Target, a sigma factor from Actinomycetes (possibly a single domain of it): MGEGQVGAAEPFDHGIFVDPATEAYVAHRNLLFTVAYEMLGSAADAEDVLQETWLRWAGVDLGTVRDQRAYLVRIVTRQALMR

Starting binder, a nanobody, numbered sequentially along the chain as the target is: EVQLAESGGGLVEPGGSLRLSCAASGRTSGIDIMGWGRQAPGKQRELVATIFRDGIAFYVDSVKGRFTISRDNAKNTVYLQMNSLKPEDTAVYYCNALLFFGPDDVRSSWGQGTQVTVSS

The predicted pose of the binder on its target:
């Protein structure tokens, strides 16, 4: 596995299956960073929280999620509190 | 644009209780997430609890089971019920609001703080 590139799923892979969890996370990454940064006041802490947010999100059963944006905002908020 | 006014702090004995309030005023229509942080002497400010408009709440582990956050959306007011207080809870408590104005436009507002002192 290569490092320094996008994760296990490539966000620009046209015509190739992209995991739905990865699509949702990538679509909201800027929002999640901003929420974490506004809560913590540190870009480095916000980046760490985003990594933890992805890990939690990857384990979520997407079929149970009514609003992916709101759900992700709740995860990032919880992870910011756990610092 | 948004002003946050905390109240309810004071001196209390270990094991006691306090209820903090924070009223938001001004341009409050963008407020989605409210919460509390605290700063003890010589320490960095830490988040304590948050609450969403629909009432879902999260807590830092050190206060779970002792503190309860709640909100009254009609009054734009958030409360922190603090029970079983310990000396370690001594801090200035700050009210916080996150305002959402657009897809990536999130801004925060913090109050001036209210002192909570737990000592015998």
């Amino acid at each position: 596995m290569g490092e320094g590139q996008v994760g296990a799923a490539e966000p620009f892979d046209h015509g190739i299956f992209v995991d739905p969890a990865t699509e949702a996370y990538v679509a909201h990454r800027n929002l999640l960073f901003t929420v974490a940064y506004e809560m913590l006041g540190s870009a480095a802490d916000a980046e760490d929280v985003l990594q933890e947010t992805w890990l939690r999100w990857a384990g979520v059963d997407l079929g149970t999620v009514r609003d992916q944006r709101a759900y992700l905002v709740r995860i990032v908020t919880r992870q910011a509190l756990m610092r | 644009e948004v002003q946050l006014a905390e109240s309810g702090g004071g001196l209390v004995e270990p094991g006691g209780s306090l209820r903090l309030s924070c009223a938001a005023s001004g341009r409050t229509s963008g407020i989605d997430i409210m919460g509390w942080g605290r700063q003890a002497p010589g320490k960095q400010r830490e988040l304590v609890a948050t609450i969403f408009r629909d009432g879902i709440a999260f807590y830092v582990d050190s206060v779970k089971g002792r503190f309860t956050i709640s909100r009254d959306n009609a009054k734009n007011t958030v409360y922190l019920q603090m029970n079983s207080l310990k000396p370690e809870d001594t801090a200035v408590y700050y009210c916080n609001a996150l305002l959402f104005f657009g897809p990536d436009d999130v801004r925060s507002s913090w109050g001036q703080g209210t002192q909570v002192t737990v000592s015998s």

All structures and binding effects described here were computed, and none were measured.

## Step 1: S29F + F58Q

The starting design was the first reference. Its Ser29, in CDR1, had no stable contact, while Phe58, in CDR2, lay against the target's Arg74, Arg78 and Leu81. For S29F + F58Q, the model expected binding to rise sharply, and both substitutions were carried forward.

Phe29 also stayed off the target. Gln58 rested against target Thr77, Arg78 and Leu81 and formed hydrogen bonds to Thr77 and the Arg74 backbone. These bonds plausibly outweighed two contacts lost nearby, though neither substitution was tested alone.

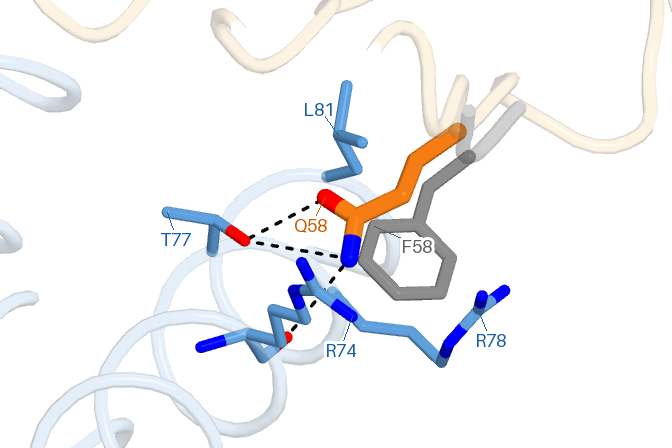
F58Q beside target Arg74, Thr77, Arg78 and Leu81, with the old side chain gray, the new one orange and target residues blue. Throughout, dashed lines are the polar contacts of just the one model drawn; the text goes by what most predictions agree on, which may be fewer bonds.

## Step 2: I33S + I56L

The binder's Ile33 (CDR1) grazed target Val73 and Thr77, and Ile56 (CDR2) leaned on target Arg74. Built from the reference, I33S + I56L was predicted to be a far weaker binder.

The variant could not be placed reliably on the target. Serine may have removed nonpolar support for the loops, or leucine's different branching may have fitted poorly.

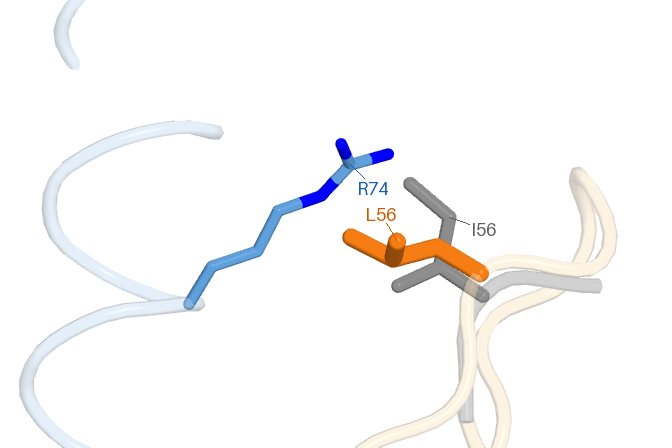
I56L beside target Arg74.

## Step 3: F52L + S108T

Phe52 (CDR2) covered target Arg74 and Thr77. Ser108 (CDR3) touched target Glu38 and hydrogen-bonded to it through both backbone and side chain. Here F52L + S108T greatly lowered predicted binding.

No dependable complex emerged. Leucine lacks the flat face of a ring and threonine adds a methyl group in a close contact, so either could have been responsible.

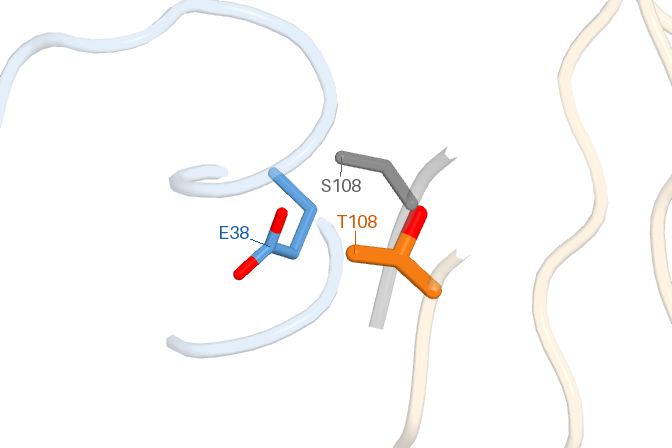
S108T beside target Glu38.

## Step 4: S108G

This substitution removed the Ser108 side chain, one of the binder's links to target Glu38. In the model, the variant was a better binder than the reference and took its place.

Gly108 kept only the backbone hydrogen bond to Glu38, so the lost contacts did not explain the gain. Glycine may have relieved crowding or allowed a more comfortable backbone conformation. A side-chain hydrogen bond is not always worth the room it takes.

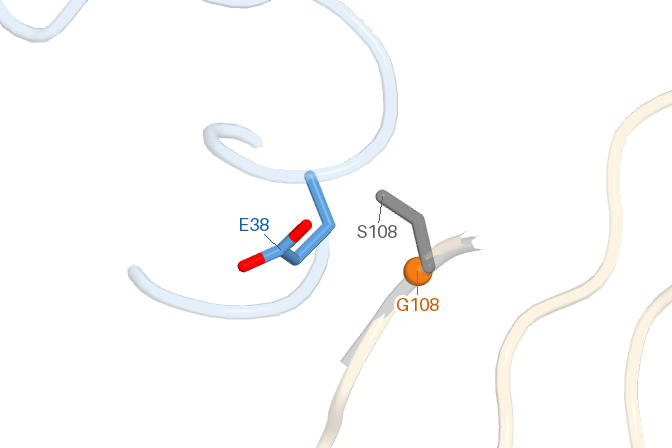
S108G beside target Glu38.

## Step 5: Y59H + G102W

Tyr59 (CDR2) only brushed target Leu81, as Gly102 (CDR3) did target Arg69. Introducing Y59H + G102W brought a decline in predicted binding.

Neither new residue held a lasting contact. The binder's Val60 reached Leu81 and its Asp104 gained a salt bridge to Arg69, so the contacts gave little account of the decline. Replacing a flexible glycine with tryptophan might have strained the loop.

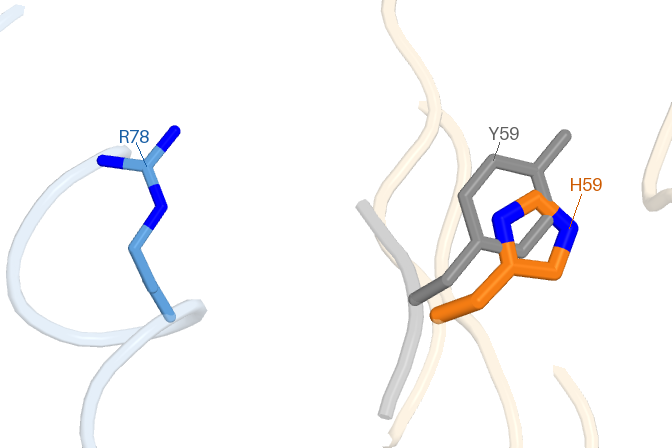
Y59H beside target Arg78.

## Step 6: I33V + L98S

Ile33 sat at the fringe of target Val73 and Thr77, while Leu98 (CDR3) nestled against target Val35, Glu38 and Met39. On this prediction, I33V + L98S would make binding much weaker.

The binding mode became uncertain. Putting a small polar serine against valine and methionine was the likelier cause, but the shortening at position 33 could also have mattered.

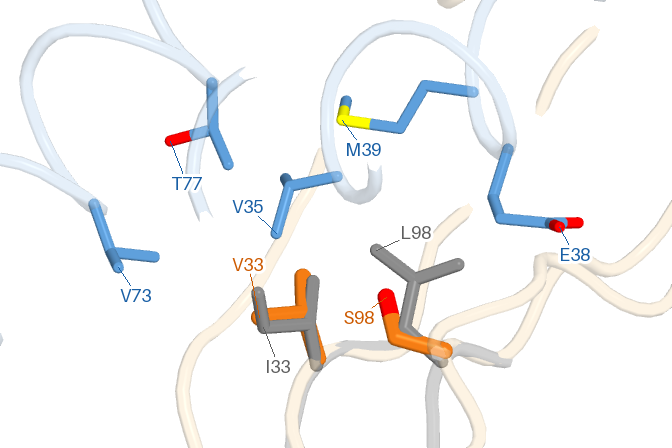
L98S + I33V, overlaid on the earlier design's pose, with target Val35, Glu38, Met39, Val73 and Thr77.

## Step 7: G108H

The binder's Gly108 met target Glu38 through a backbone hydrogen bond alone. For G108H, the model expected binding to fall steeply.

It found no convincing arrangement of the two proteins. Since even serine had fared worse than glycine, there was probably too little room for a ring.

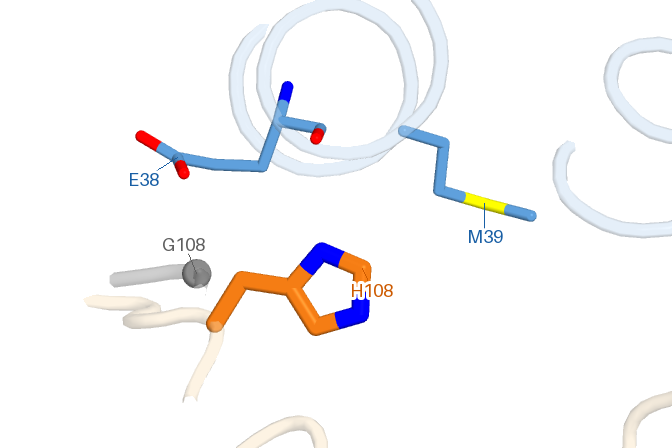
G108H beside target Glu38 and Met39.

## Step 8: Y59F + P103D

Tyr59 had marginal contact with target Leu81, and the backbone of Pro103 (CDR3) hydrogen-bonded to target Arg69. The Y59F + P103D variant came out as the stronger binder in the prediction, and both substitutions entered the reference.

Phe59 and Asp103 preserved those contacts, and the neighboring Asp104 settled against target Asn30 and Leu31. Removing proline may have let the loop seat better, and a negative charge could suit the surroundings of Arg69, although Asp103 made no salt bridge. The credit could not be divided between the two substitutions.

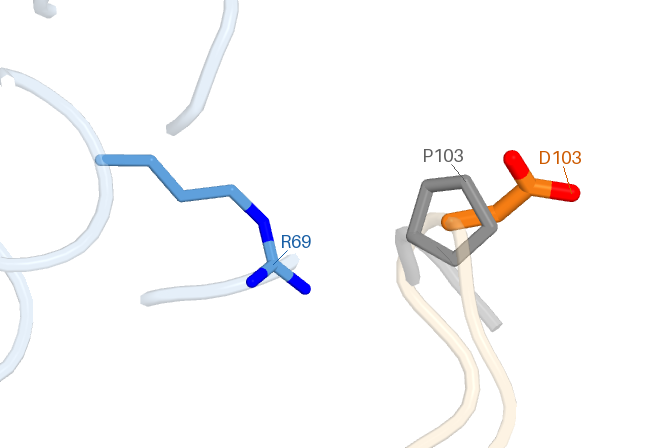
P103D beside target Arg69.

## Step 9: D54Y

Asp54 (CDR2) formed a salt bridge with target Arg74. Here D54Y lowered computed binding by a wide margin.

Tyr54 hardly reached the arginine. The binder's Ile56 also lost Arg74, and its Asp104 left target Asn30 and Leu31. The charge pair seemed to help position the binder well beyond its own loop.

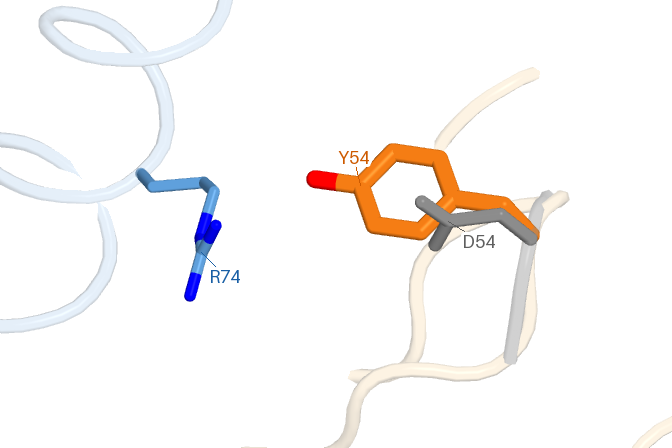
D54Y beside target Arg74.

## Step 10: D54E

This substitution lengthened the binder's acidic partner for target Arg74 by one carbon. The variant was predicted to bind about as well as the reference, which kept Asp54.

Glu54 retained the salt bridge, while the binder's Phe52 gained target Val73 and its Asp104 lost target Asn30. Charge apparently mattered more here than exact length.

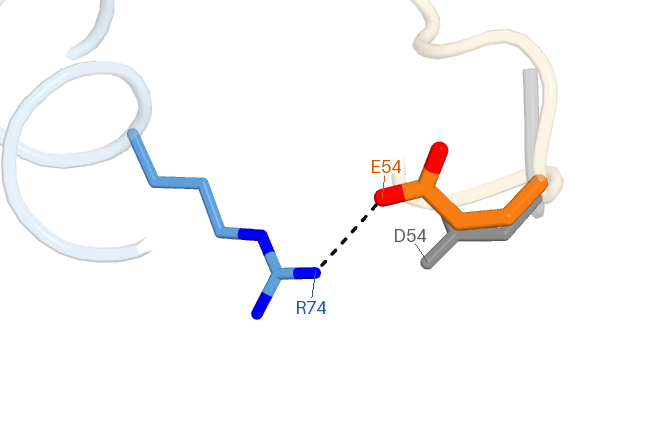
D54E beside target Arg74.

## Step 11: F52M

The ring of the binder's Phe52 rested on target Arg74 and Thr77. Introducing F52M produced a decline in modelled binding.

Met52 touched Val73 and Arg74 but gave up Thr77. The Asp54 salt bridge disappeared, and the binder's Gln58 no longer pressed against target Thr77 or Leu81, although its Leu98 gained target Val35. A rigid ring probably organized this patch better than a flexible chain.

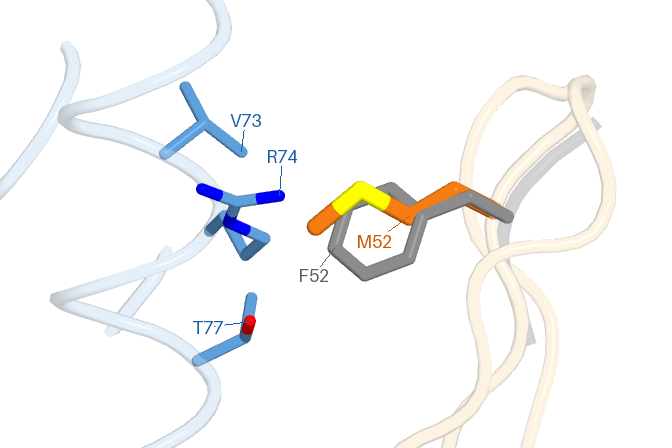
F52M beside target Val73, Arg74 and Thr77.

## Step 12: F100Y + V106R

In CDR3, Phe100 lay on target Leu31 and Val35, and Val106 on target Thr34 and Val35. On this prediction, F100Y + V106R would weaken binding severely.

No trustworthy pose was obtained. Both substitutions brought polar groups onto a largely nonpolar helix face, where a hydroxyl or a charge would be costly to bury. Their separate effects remained unknown.

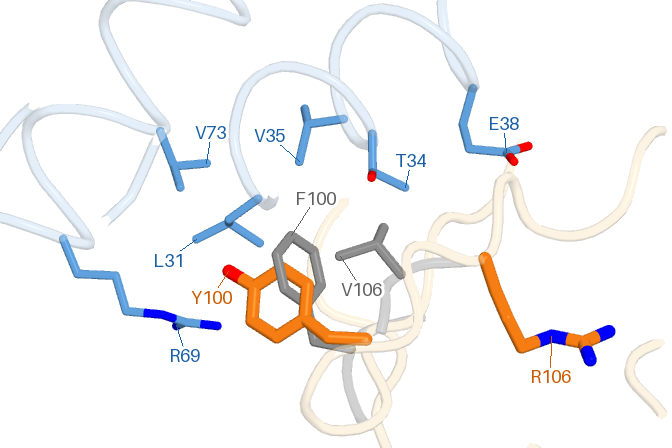
F100Y + V106R, overlaid on the earlier design's pose, with target Leu31, Thr34, Val35, Glu38, Arg69 and Val73.

## Step 13: F52L + D54Y

The binder's Phe52 and Asp54 both engaged target Arg74, and Phe52 also touched Thr77. For F52L + D54Y, the model expected a large fall in binding.

The variant's position on the target was unresolved. D54Y had already been very damaging alone, so this step revealed little about leucine.

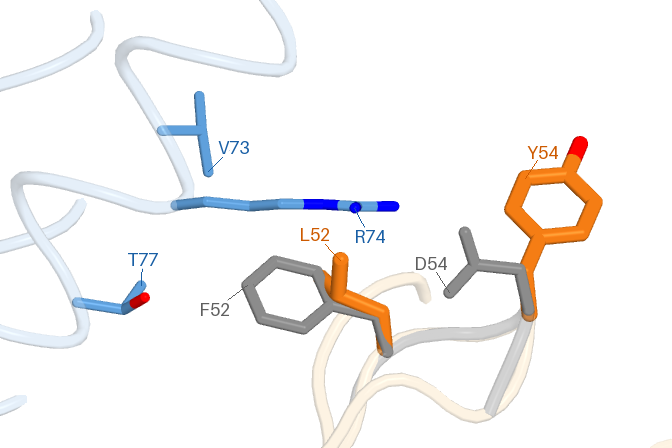
F52L + D54Y, overlaid on the earlier design's pose, with target Val73, Arg74 and Thr77.

## Step 14: D54N + G108D

Asp54 paired with target Arg74, and the Gly108 backbone with target Glu38. Built from the reference, D54N + G108D was a much weaker binder in the model.

It lacked a well-defined pose. Asparagine removed the charge needed for the salt bridge, while aspartate added bulk and a like charge beside Glu38. Either could have explained the loss.

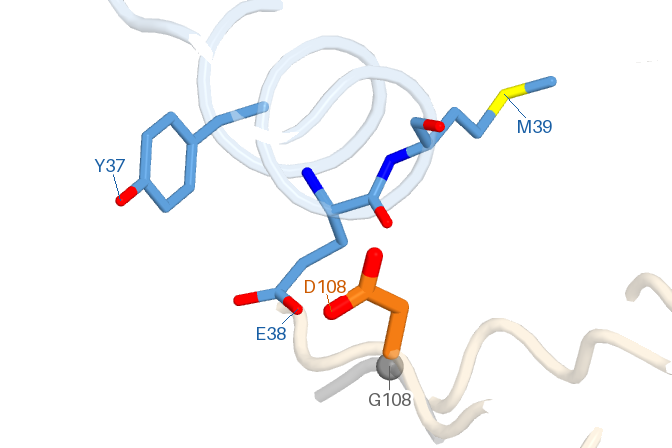
G108D, overlaid on the earlier design's pose, with target Tyr37, Glu38 and Met39.

## Step 15: I56L

The binder's Ile56, which leaned on target Arg74, was now changed alone. Here I56L kept predicted binding roughly steady, and the reference stayed as it was.

Leu56 made the same contact, so branching seemed unimportant. This pointed to I33S as the main problem in step 2, although the reference had changed since then.

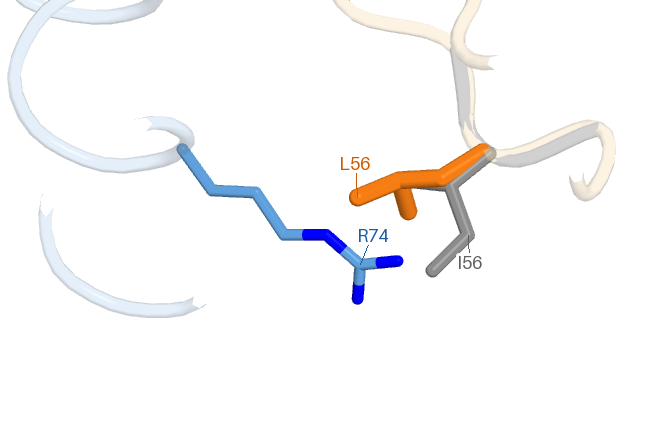
I56L beside target Arg74.

## Step 16: F52L + G108S

Phe52 contacted target Arg74 and Thr77, and Gly108 bonded to target Glu38. The F52L + G108S variant was predicted to be a far worse binder than the reference.

Leu52 kept Arg74 but lost Thr77, and Ser108 recovered its original Glu38 contacts. The binder's Phe100 gained target Val73, but its Gln58 drew back from Thr77, its Leu47 left target Leu40, and its Trp110 lost a hydrogen bond to the Glu38 backbone. Serine had already trailed glycine in step 4, and the missing ring probably added to that cost.

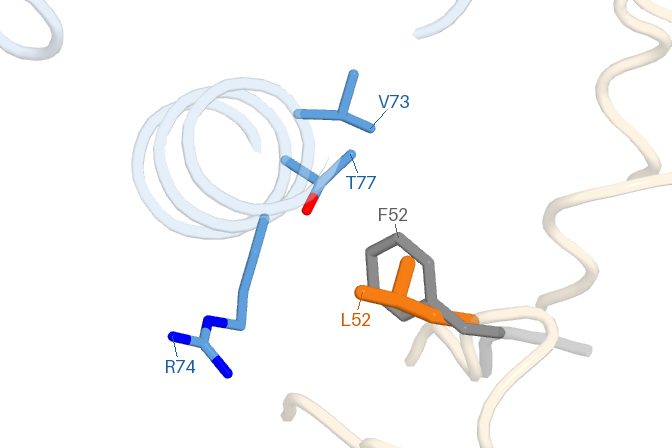
F52L beside target Val73, Arg74 and Thr77.

## Step 17: D103W + D104H

The binder's Asp103 bonded to target Arg69 through its backbone, and Asp104 lay against target Asn30 and Leu31. Introducing D103W + D104H led to a decline in expected binding.

Trp103 kept the hydrogen bond and spread over target His28 and Arg69, but His104 only skimmed target Ala27 and Leu31. The added aromatic surface perhaps failed to repay a looser fit at 104 and the loss of two negative charges near Arg69.

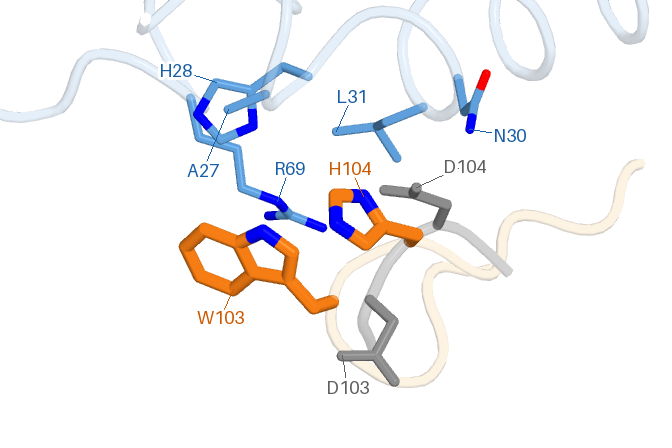
D103W + D104H beside target Ala27, His28, Asn30, Leu31 and Arg69.

## Step 18: F52W + G108Y

These substitutions enlarged Phe52, over target Arg74 and Thr77, and Gly108, next to target Glu38. On this prediction, F52W + G108Y would make binding far weaker.

The model could not settle on a complex. After the histidine result in step 7, tyrosine at 108 seemed a sufficient cause, leaving tryptophan's effect at 52 undetermined.

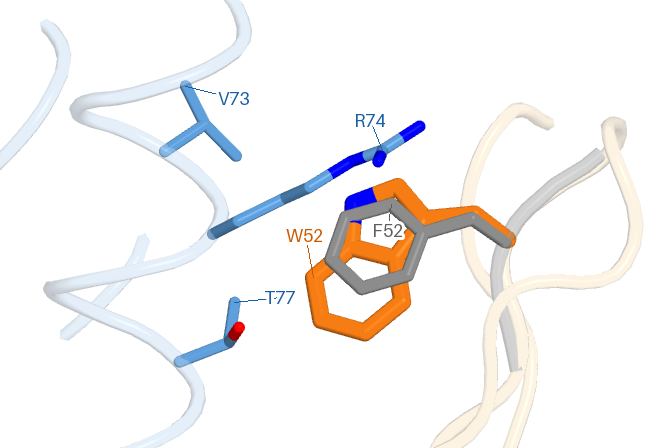
F52W, overlaid on the earlier design's pose, with target Val73, Arg74 and Thr77.

## What the predictions favored

The best design was the reference from step 8, carrying S29F + F58Q + Y59F + P103D + S108G. It was predicted to bind far better than the starting design, with a confidently modelled interface.

Final sequence: EVQLAESGGGLVEPGGSLRLSCAASGRTFGIDIMGWGRQAPGKQRELVATIFRDGIAQFVDSVKGRFTISRDNAKNTVYLQMNSLKPEDTAVYYCNALLFFGDDDVRGSWGQGTQVTVSS

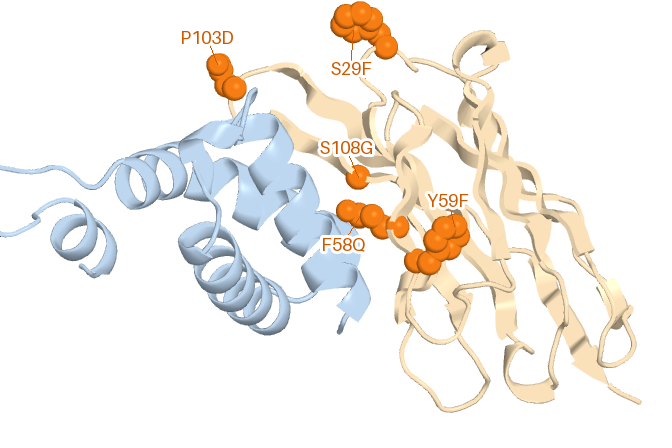
The final complex, with the target pale blue, the binder pale orange and the side chains that differ from the start as orange spheres.

Along the target helix bearing Arg74, Thr77 and Leu81, the predictions favored phenylalanine at binder position 52, an acid at 54, and isoleucine or leucine at 56. Glutamine at 58 supplied hydrogen bonds, though its benefit was seen only together with Phe29.

On the helix running from target Asn30 to Met39, the favored binder kept nonpolar Leu98, Phe100 and Val106, and glycine at 108 beside Glu38. Asp103 and Asp104 served at the loop tip, near target Arg69 and Leu31. The binder's framework residues Leu47 and Trp110 both contacted target Met39 and were never varied.

The predictions argued most clearly against losing the negative charge at 54, giving up the ring at 52, or placing a side chain at 108. Paired substitutions also cautioned against shrinking Ile33 or making 98, 100 or 106 polar. Overall, the modelled target favored a preserved charge pair at Arg74, snug nonpolar contacts and room for a close backbone approach at Glu38.